Student: The target is a thioesterase domain-containing protein from Betaproteobacteria: MAAFMQKIPFSQHLGIKVDALQKGMARLSMAIRPEFMTSWGTAHGGSILALLDITLSMTARTLYDPPRSIMTIDLSTQFIGTTTGILRAEGRVLKAGQTTVFCEGEARSDAGELVAKAIGTFRTRSPK

The starting nanobody is: QVQLVESGGGSVQAGGSLRLSCAASGNTSSIFVMGWFRQGPGKEREGVASIVRSFGLTYYTDSVKGRFTISQDNAKNTIYLQMNSLKPEDTAMYFCAGQHIYDEDWHEESKVDYWGRGTQVTVSS

Structure prediction before any mutation:
């Protein structure tokens, strides 16, 4: 993950860590730095969304060997709570077609409280 | 059933290089991580390097960073370990390892699902 994440400047800028990967699942985390906060001092919805998009995209990517490029088609997110600490996200595959992967996931605070819930659709392409 | 077969071990002078190979066969679709462990004389088996196959992500223990490079050829279900600037301390039996799950503790034996038989690397002063 470190080499792949180093090739993605946005993920590197966010300081995203890979906590676990397996076929059909990814868990990522991100510390909510002051730059990632609202004026109210809690995680910005955009920061939460970025982590969820990357987490679900990575979840979809775990299904393919050799790897495929993954493009987000849609991401629907309900923002339920927030955090000032570490944001942790987990994604799971709902269904995979030949070129389309449906994923769901959630983001939680370090204390385990639900921060956001998402569903997403991803398109795959074989590298060529 | 998964089989891991190492090759490329041998003897070399300090400062030299060796390249290890590990070919995986059988039901390899569930192997998410492949890597190398080593066991030196009188020591416990320790992680050396790993690669997350579908992502190409690589991880190394501190003692080998900058000297060893793990790589893969997924078409052949094979990983490699290029070992440069070898030291006597690198003398060990090197084992190929396969894992179903990547996490930060990839270097612990308890995380390994499949082991190869090992190949000996000996580095003389």
């Amino acid at each position: 993950m470190a080499a792949f994440m180093q090739k993605i400047p946005f993920s590197q800028h966010l300081g995203i860590k890979v906590d676990a990967l397996q076929k059909g699942m990814a868990r990522l985390s991100m510390a909510i730095r002051p730059e990632f906060m609202t004026s109210w001092g809690t995680a910005h919805g955009g920061s939460i969304l970025a982590l969820l998009d990357i987490t679900l995209s990575m979840t979809a990517r775990t299904l393919y060997d050799p790897p495929r490029s993954i493009m987000t088609i849609d991401l629907s997110t309900q923002f339920i709570g927030t955090t000032t600490g570490i944001l942790r996200a987990e994604g799971r595959v709902l269904k995979a077609g030949q070129t389309t992967v449906f994923c769901e996931g959630e983001a939680r605070s370090d204390a385990g409280e639900l921060v956001a819930k998402a569903i997403g659709t991803f398109r795959t392409r074989s590298p060529k | 059933q998964v089989q891991l077969v190492e090759s490329g071990g041998g003897s070399v002078q300090a400062g030299g290089s060796l390249r290890l190979s590990c070919a995986a066969s059988g039901n390899t679709s569930s192997i998410f991580v492949m890597g190398w462990f080593r066991q030196g004389p009188g020591k416990e088996r320790e992680g050396v390097a790993s690669i997350v196959r579908s992502f190409g992500l690589t991880y190394y223990t501190d003692s080998v960073k900058g000297r060893f490079t793990i790589s893969q050829d997924n078409a052949k279900n094979t990983i490699y370990l290029q070992m440069n600037s070898l030291k006597p301390e690198d003398t060990a039996m090197y084992f190929c390892a396969g894992q179903h799950i990547y996490d930060e503790d990839w270097h612990e034996e308890s995380k390994v699902d499949y082991w190869g038989r090992g190949t000996q690397v000996t580095v003389s002063s």

All structures and binding effects here are model predictions, so experiments might show something different.

Binder I101, in CDR3, rests against target Q22. Is I101L an upgrade over the starting design?

Tutor: Yes, it's a predicted upgrade, and it becomes the parent for further mutations. L101 still meets Q22, so the contacts don't explain the gain, though leucine's different branching may fit better.

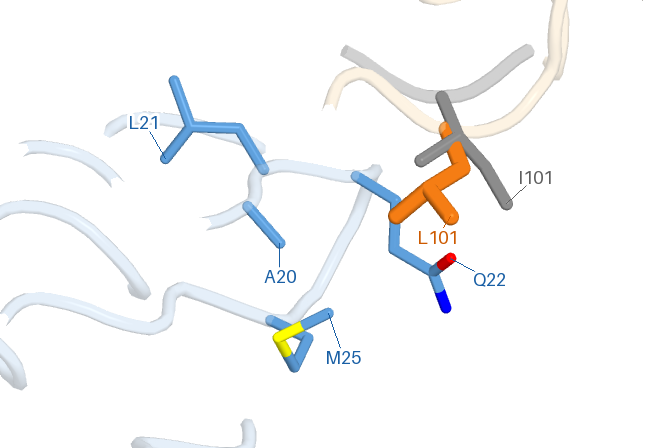
I101L, with the old side chain gray, the new one orange, and target A20, L21, Q22 and M25 blue. In every panel, a dashed line is a polar contact in that particular model; the text follows the consensus of the predictions, so the two can differ.

Student: Binder F32 touches target L21, Q22, K23 and T62, S54 touches D65, and L57 touches A3 and M5. Binder Y102 contacts V18 and shares a backbone hydrogen bond with L21. Is F32L/S54V/L57Y/Y102D likely to hurt the interaction?

Tutor: Yes, it likely hurts badly, and no reliable bound structure emerges. Losing two aromatic rings may strip away hydrophobic contact, but no single mutation can be blamed.

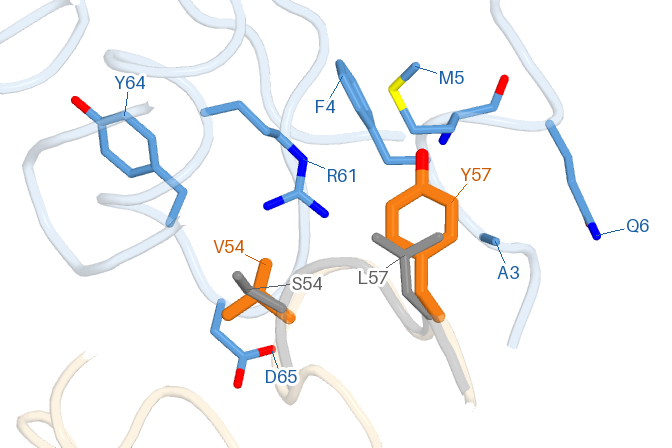
S54V and L57Y overlaid on the parent's pose, near target A3, M5, R61 and D65.

Student: Binder D103 lies against target A20. Estimate whether D103I improves, impairs or maintains binding.

Tutor: It likely impairs binding severely, leaving the nanobody's placement uncertain. Aspartate may support a CDR3 shape that branched, nonpolar isoleucine disfavors.

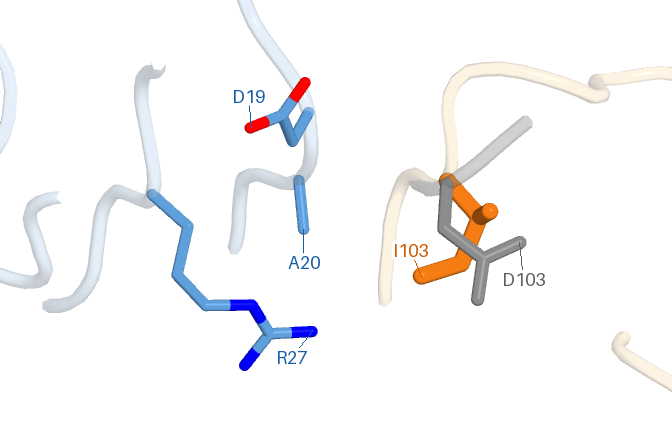
D103I beside target D19, A20 and R27.

Student: Binder F55, in CDR2, contacts target F4, L21, M58, R61 and T62, with a backbone hydrogen bond to F4. Binder L101 meets Q22, Y102 meets V18 and L21, and D103 meets A20. Is F55L/L101E/Y102W/D103T an upgrade?

Tutor: No, a predicted downgrade. L55 loses F4 and T62, E101 stays on Q22, and T103 only grazes target D19 and A20. W102 adds contact with those two, and binder V52 reaches L21. This mutant alone can't separate the costs from the gains.

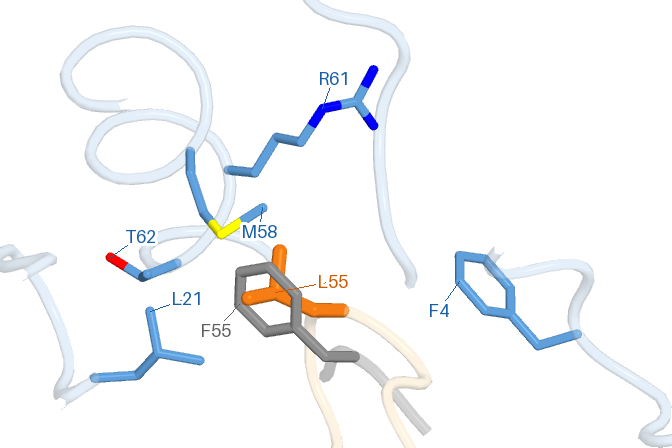
F55L among target F4, L21, M58, R61 and T62.

Student: Starting from those same contacts at F55 and Y102, is the F55L/Y102W mutant worse at binding than the parent?

Tutor: No, it's predicted to be better, and both mutations carry forward. L55 gives up F4 but keeps L21 and the helix residues M58, R61 and T62. W102 spreads across V18, D19 and A20 on a target strand, retaining the backbone bond to L21. Binder V52 gains L21, and S54 hydrogen-bonds to T62's backbone.

The broader ring may cover the strand better while leucine lets CDR2 settle, though neither is isolated. The previous mutant's loss therefore points to L101E, D103T or both.

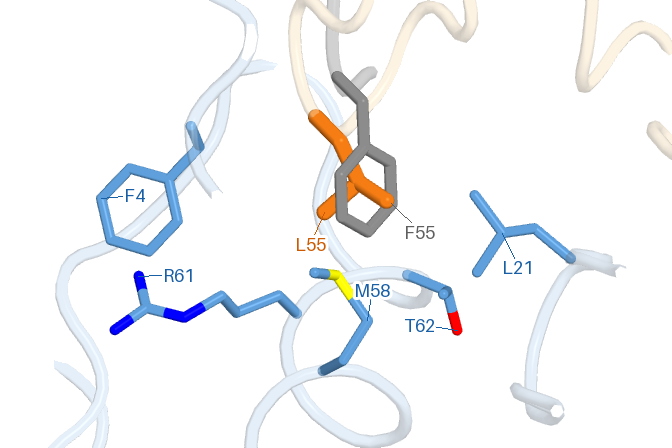
F55L with target L21, M58, R61 and T62 nearby.

Student: Binder V52 touches target L21, R53 forms a salt bridge with D65, L55 sits against L21 and the helix, and L101 meets Q22. Is V52H/R53Q/L55P/L101F an upgrade over the parent?

Tutor: No, it's a large predicted downgrade, with no dependable bound arrangement. Proline may distort CDR2, histidine may crowd it, and glutamine lacks the bridge's charge, but these effects are entangled.

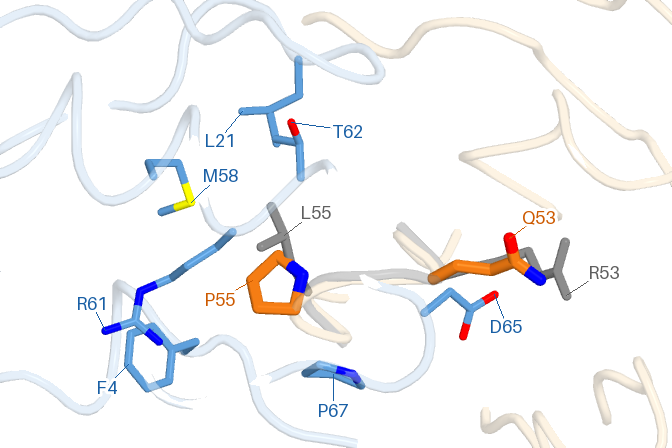
L55P and R53Q overlaid on the parent's pose, near target L21, M58, R61, T62 and D65.

Student: Binder H100 only brushes target L21 and Q22. Is H100Q likely to hurt?

Tutor: No, the predicted interaction stays about the same, so the parent is kept. Q100 is equally peripheral, suggesting that neither side chain contributes much.

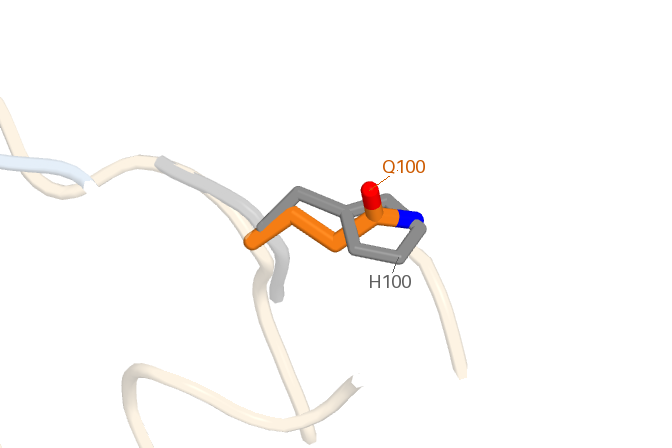
H100Q, with no target residue close enough to draw.

Student: Binder R53 pairs with target D65, while W102 covers V18 to A20 and bonds to L21. What is your estimate for R53N/W102F?

Tutor: It likely impairs binding greatly. F102 keeps V18 and the backbone bond, but N53 scarcely reaches D65. Binder V52 loses L21, and binder E104 loses its salt bridge to target K17. Losing both bridges plausibly matters, as may the smaller ring.

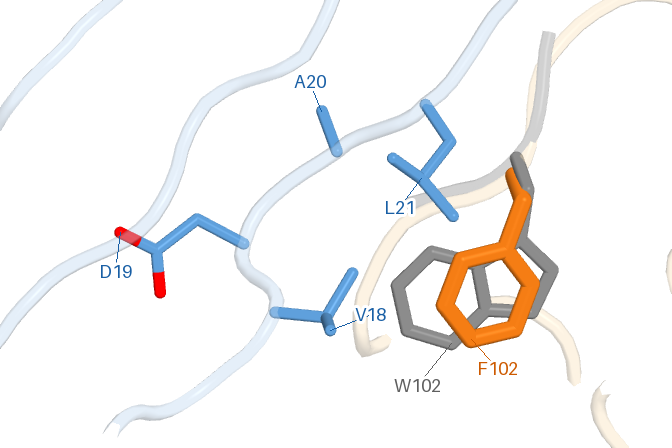
W102F beside target V18, D19, A20 and L21.

Student: Binder V52 leans on target L21. Is V52Y an upgrade?

Tutor: No, a steep downgrade in the prediction, which finds no convincing complex. Tyrosine is probably too large for the space valine fills.

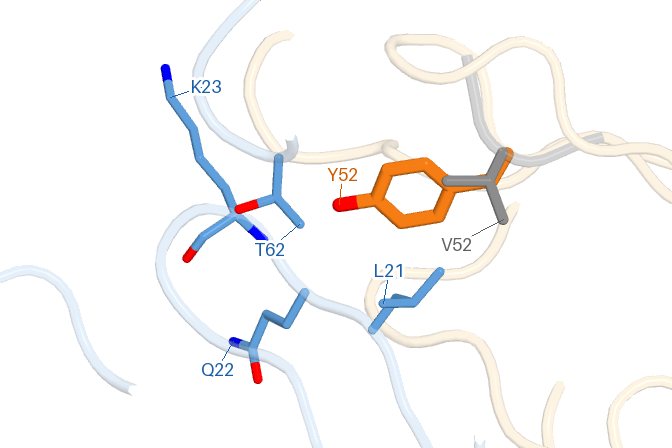
V52Y near target L21, Q22, K23 and T62.

Student: Binder F32, in CDR1, nestles among target L21, Q22, K23 and T62. Is the F32H mutant worse than the parent?

Tutor: Yes, it's predicted to be far worse, and its position on the target is unresolved. Histidine is also a ring, but smaller and more polar, so this spot seems to need phenylalanine's hydrophobic surface.

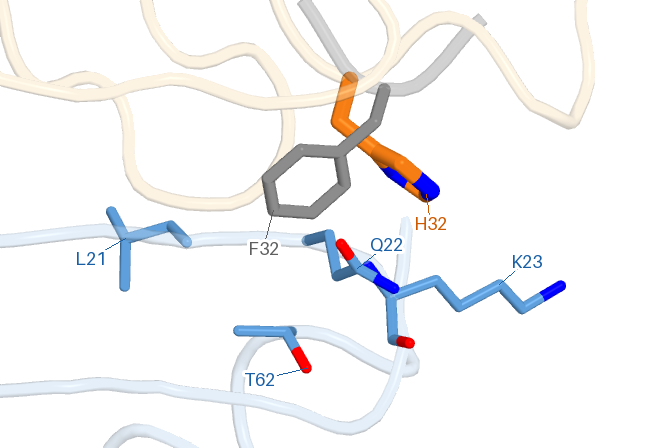
F32H among target L21, Q22, K23 and T62.

Student: Binder R53 bridges to target D65 and L101 touches Q22, while Q99 and D105 make no lasting target contact. Is R53K/Q99M/L101F/D105R an upgrade over the parent?

Tutor: Yes, it's a predicted upgrade and the new parent. K53 keeps the salt bridge and also lies against D65, while F101 reaches target A20 as well as Q22. Binder S54 loses its D65 contact and its hydrogen bond to T62.

Added packing with the charge pair preserved could explain the gain. M99 and R105 still lack steady contacts, although they might act through loop shape or overall charge.

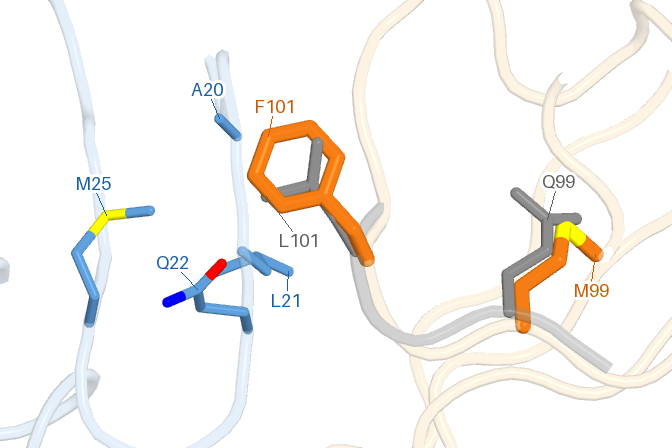
L101F and Q99M, with target A20, L21, Q22 and M25.

Student: Binder L55 contacts target L21, M58 and R61, and E104 pairs with K17. Is L55W/E104Q likely to hurt?

Tutor: Yes, it's expected to hurt a great deal. W55 adds T62, but neutral Q104 loses the salt bridge and only skims target V18 and D19. Binder K53, S54 and N74 lose their packing against target D65, T62 and P66, respectively. Both the missing charge and a CDR2 displaced by tryptophan could contribute.

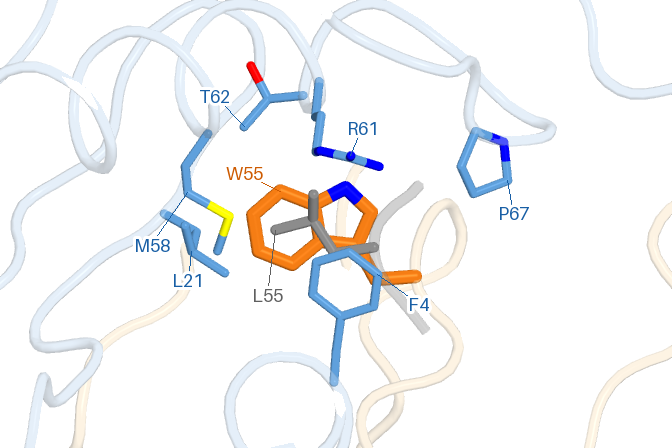
L55W among target L21, M58, R61 and T62.

Student: Binder S29 grazes target K23, and L57 grazes M5, V18 and L21. Binder K53 pairs with D65, and W102 lies on V18 and L21. Does S29Q/K53N/L57F/W102L improve, impair or maintain binding?

Tutor: It likely impairs it. Q29 stays marginal, F57 engages target M5, Q6 and M58, and binder S54 regains its bond to T62. However, N53 loses the salt bridge, L102 keeps only the backbone bond, and binder N74 leaves P66. The new contacts apparently can't make up for those losses.

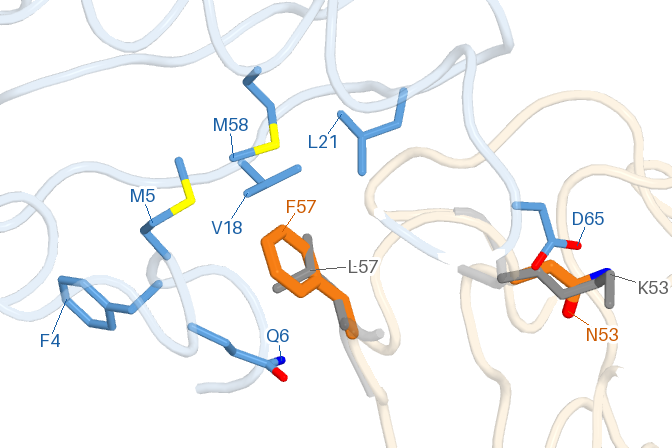
L57F and K53N, with target M5, Q6, M58 and D65.

Student: Binder F32 touches target L21, Q22, K23 and T62, and L55 touches L21, M58 and R61. Is F32Q/L55W an upgrade?

Tutor: No, a large predicted downgrade. Q32 keeps Q22 and T62 and hydrogen-bonds to T62's backbone, while W55 lies against target M5, I8, M58 and R61. Binder S54 shifts from T62 to R61, K53 no longer packs against D65, and N74 loses its hydrogen bond there. Neither mutated residue now covers L21, and a new polar bond may be poor compensation for that hydrophobic contact.

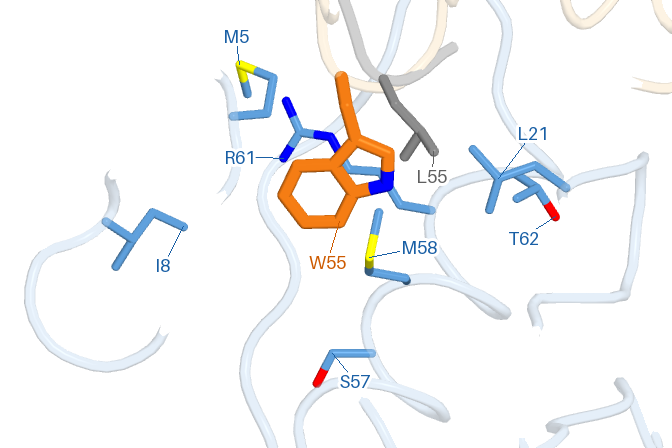
L55W near target M5, I8, L21, M58 and R61.

Student: Binder S29 lightly touches target K23, and D103 rests on A20. Is the S29A/D103P mutant worse than the parent?

Tutor: Yes, far worse by prediction, with no trustworthy placement. Proline restricts the backbone and may bend CDR3 out of shape. Given D103I, position 103 is the likelier cause, though S29A isn't cleared.

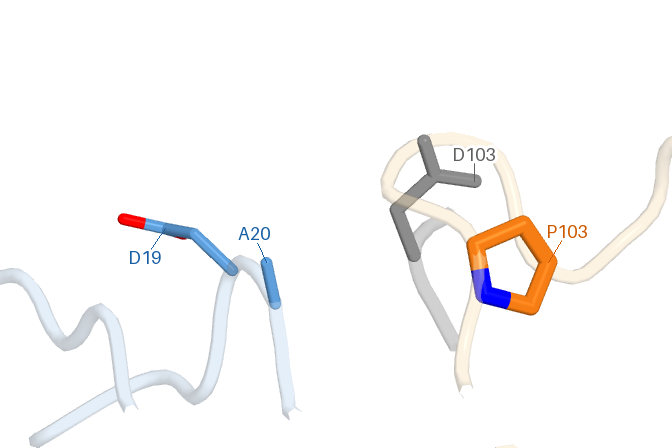
D103P beside target D19 and A20.

Student: Binder S54 meets target T62, L55 meets L21, M58 and R61, F101 meets A20 and Q22, and E104 pairs with K17. Is S54G/L55F/F101Y/E104R an upgrade over the parent?

Tutor: No, it's a large predicted downgrade. Y101 adds target M25 and a hydrogen bond to R27. R104 trades K17 for a salt bridge with D19 and a bond to V18's backbone. Meanwhile, G54 only skims the target loop around D65, F55 gains T62 but loses L21, and binder N74 leaves P66. Poorer seating of CDR2 may outweigh the new bonds, but the contacts don't settle it.

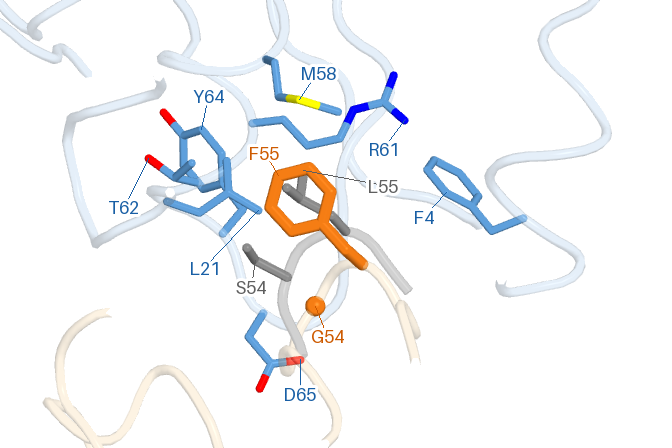
L55F and S54G near target L21, M58, R61, T62 and D65.

Student: Which design comes out best overall?

Tutor: The one carrying R53K/F55L/Q99M/I101F/Y102W/D105R relative to the start. It is predicted to bind far better, with a confidently modelled interface: QVQLVESGGGSVQAGGSLRLSCAASGNTSSIFVMGWFRQGPGKEREGVASIVKSLGLTYYTDSVKGRFTISQDNAKNTIYLQMNSLKPEDTAMYFCAGMHFWDERWHEESKVDYWGRGTQVTVSS

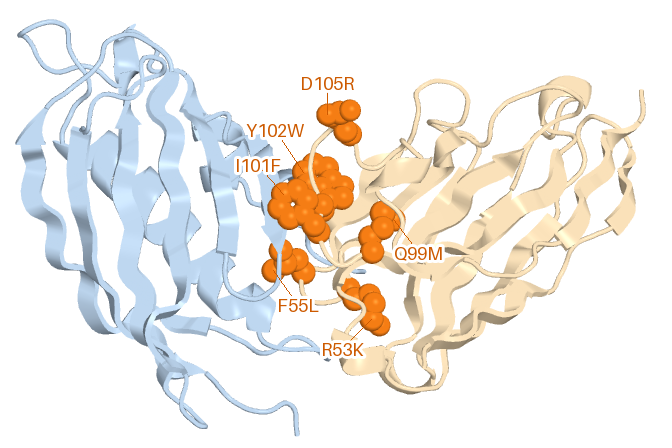
The final complex, with the target pale blue, the binder pale orange, and side chains that differ from the start as orange spheres.

Student: What does this target want from a binder?

Tutor: The predictions favor hydrophobic cover around target L21: phenylalanine at binder position 32, compact valine at 52, leucine at 55, and tryptophan at 102, whose backbone also bonds to L21. F101 extends that cover to target A20 and Q22.

Around this core, they favor a positive residue at 53 for target D65, a negative one at 104 for K17, and aspartate at 103 beside A20. Binder S54 and framework N74 add contacts with T62, D65 and P66. The evidence is most direct at 32, 52 and 103, while most other preferences rest on combined mutations.

They argue against polar residues at 32, bulky rings at 52 or 55, isoleucine or proline at 103, and giving up either salt bridge, even when new contacts appear elsewhere.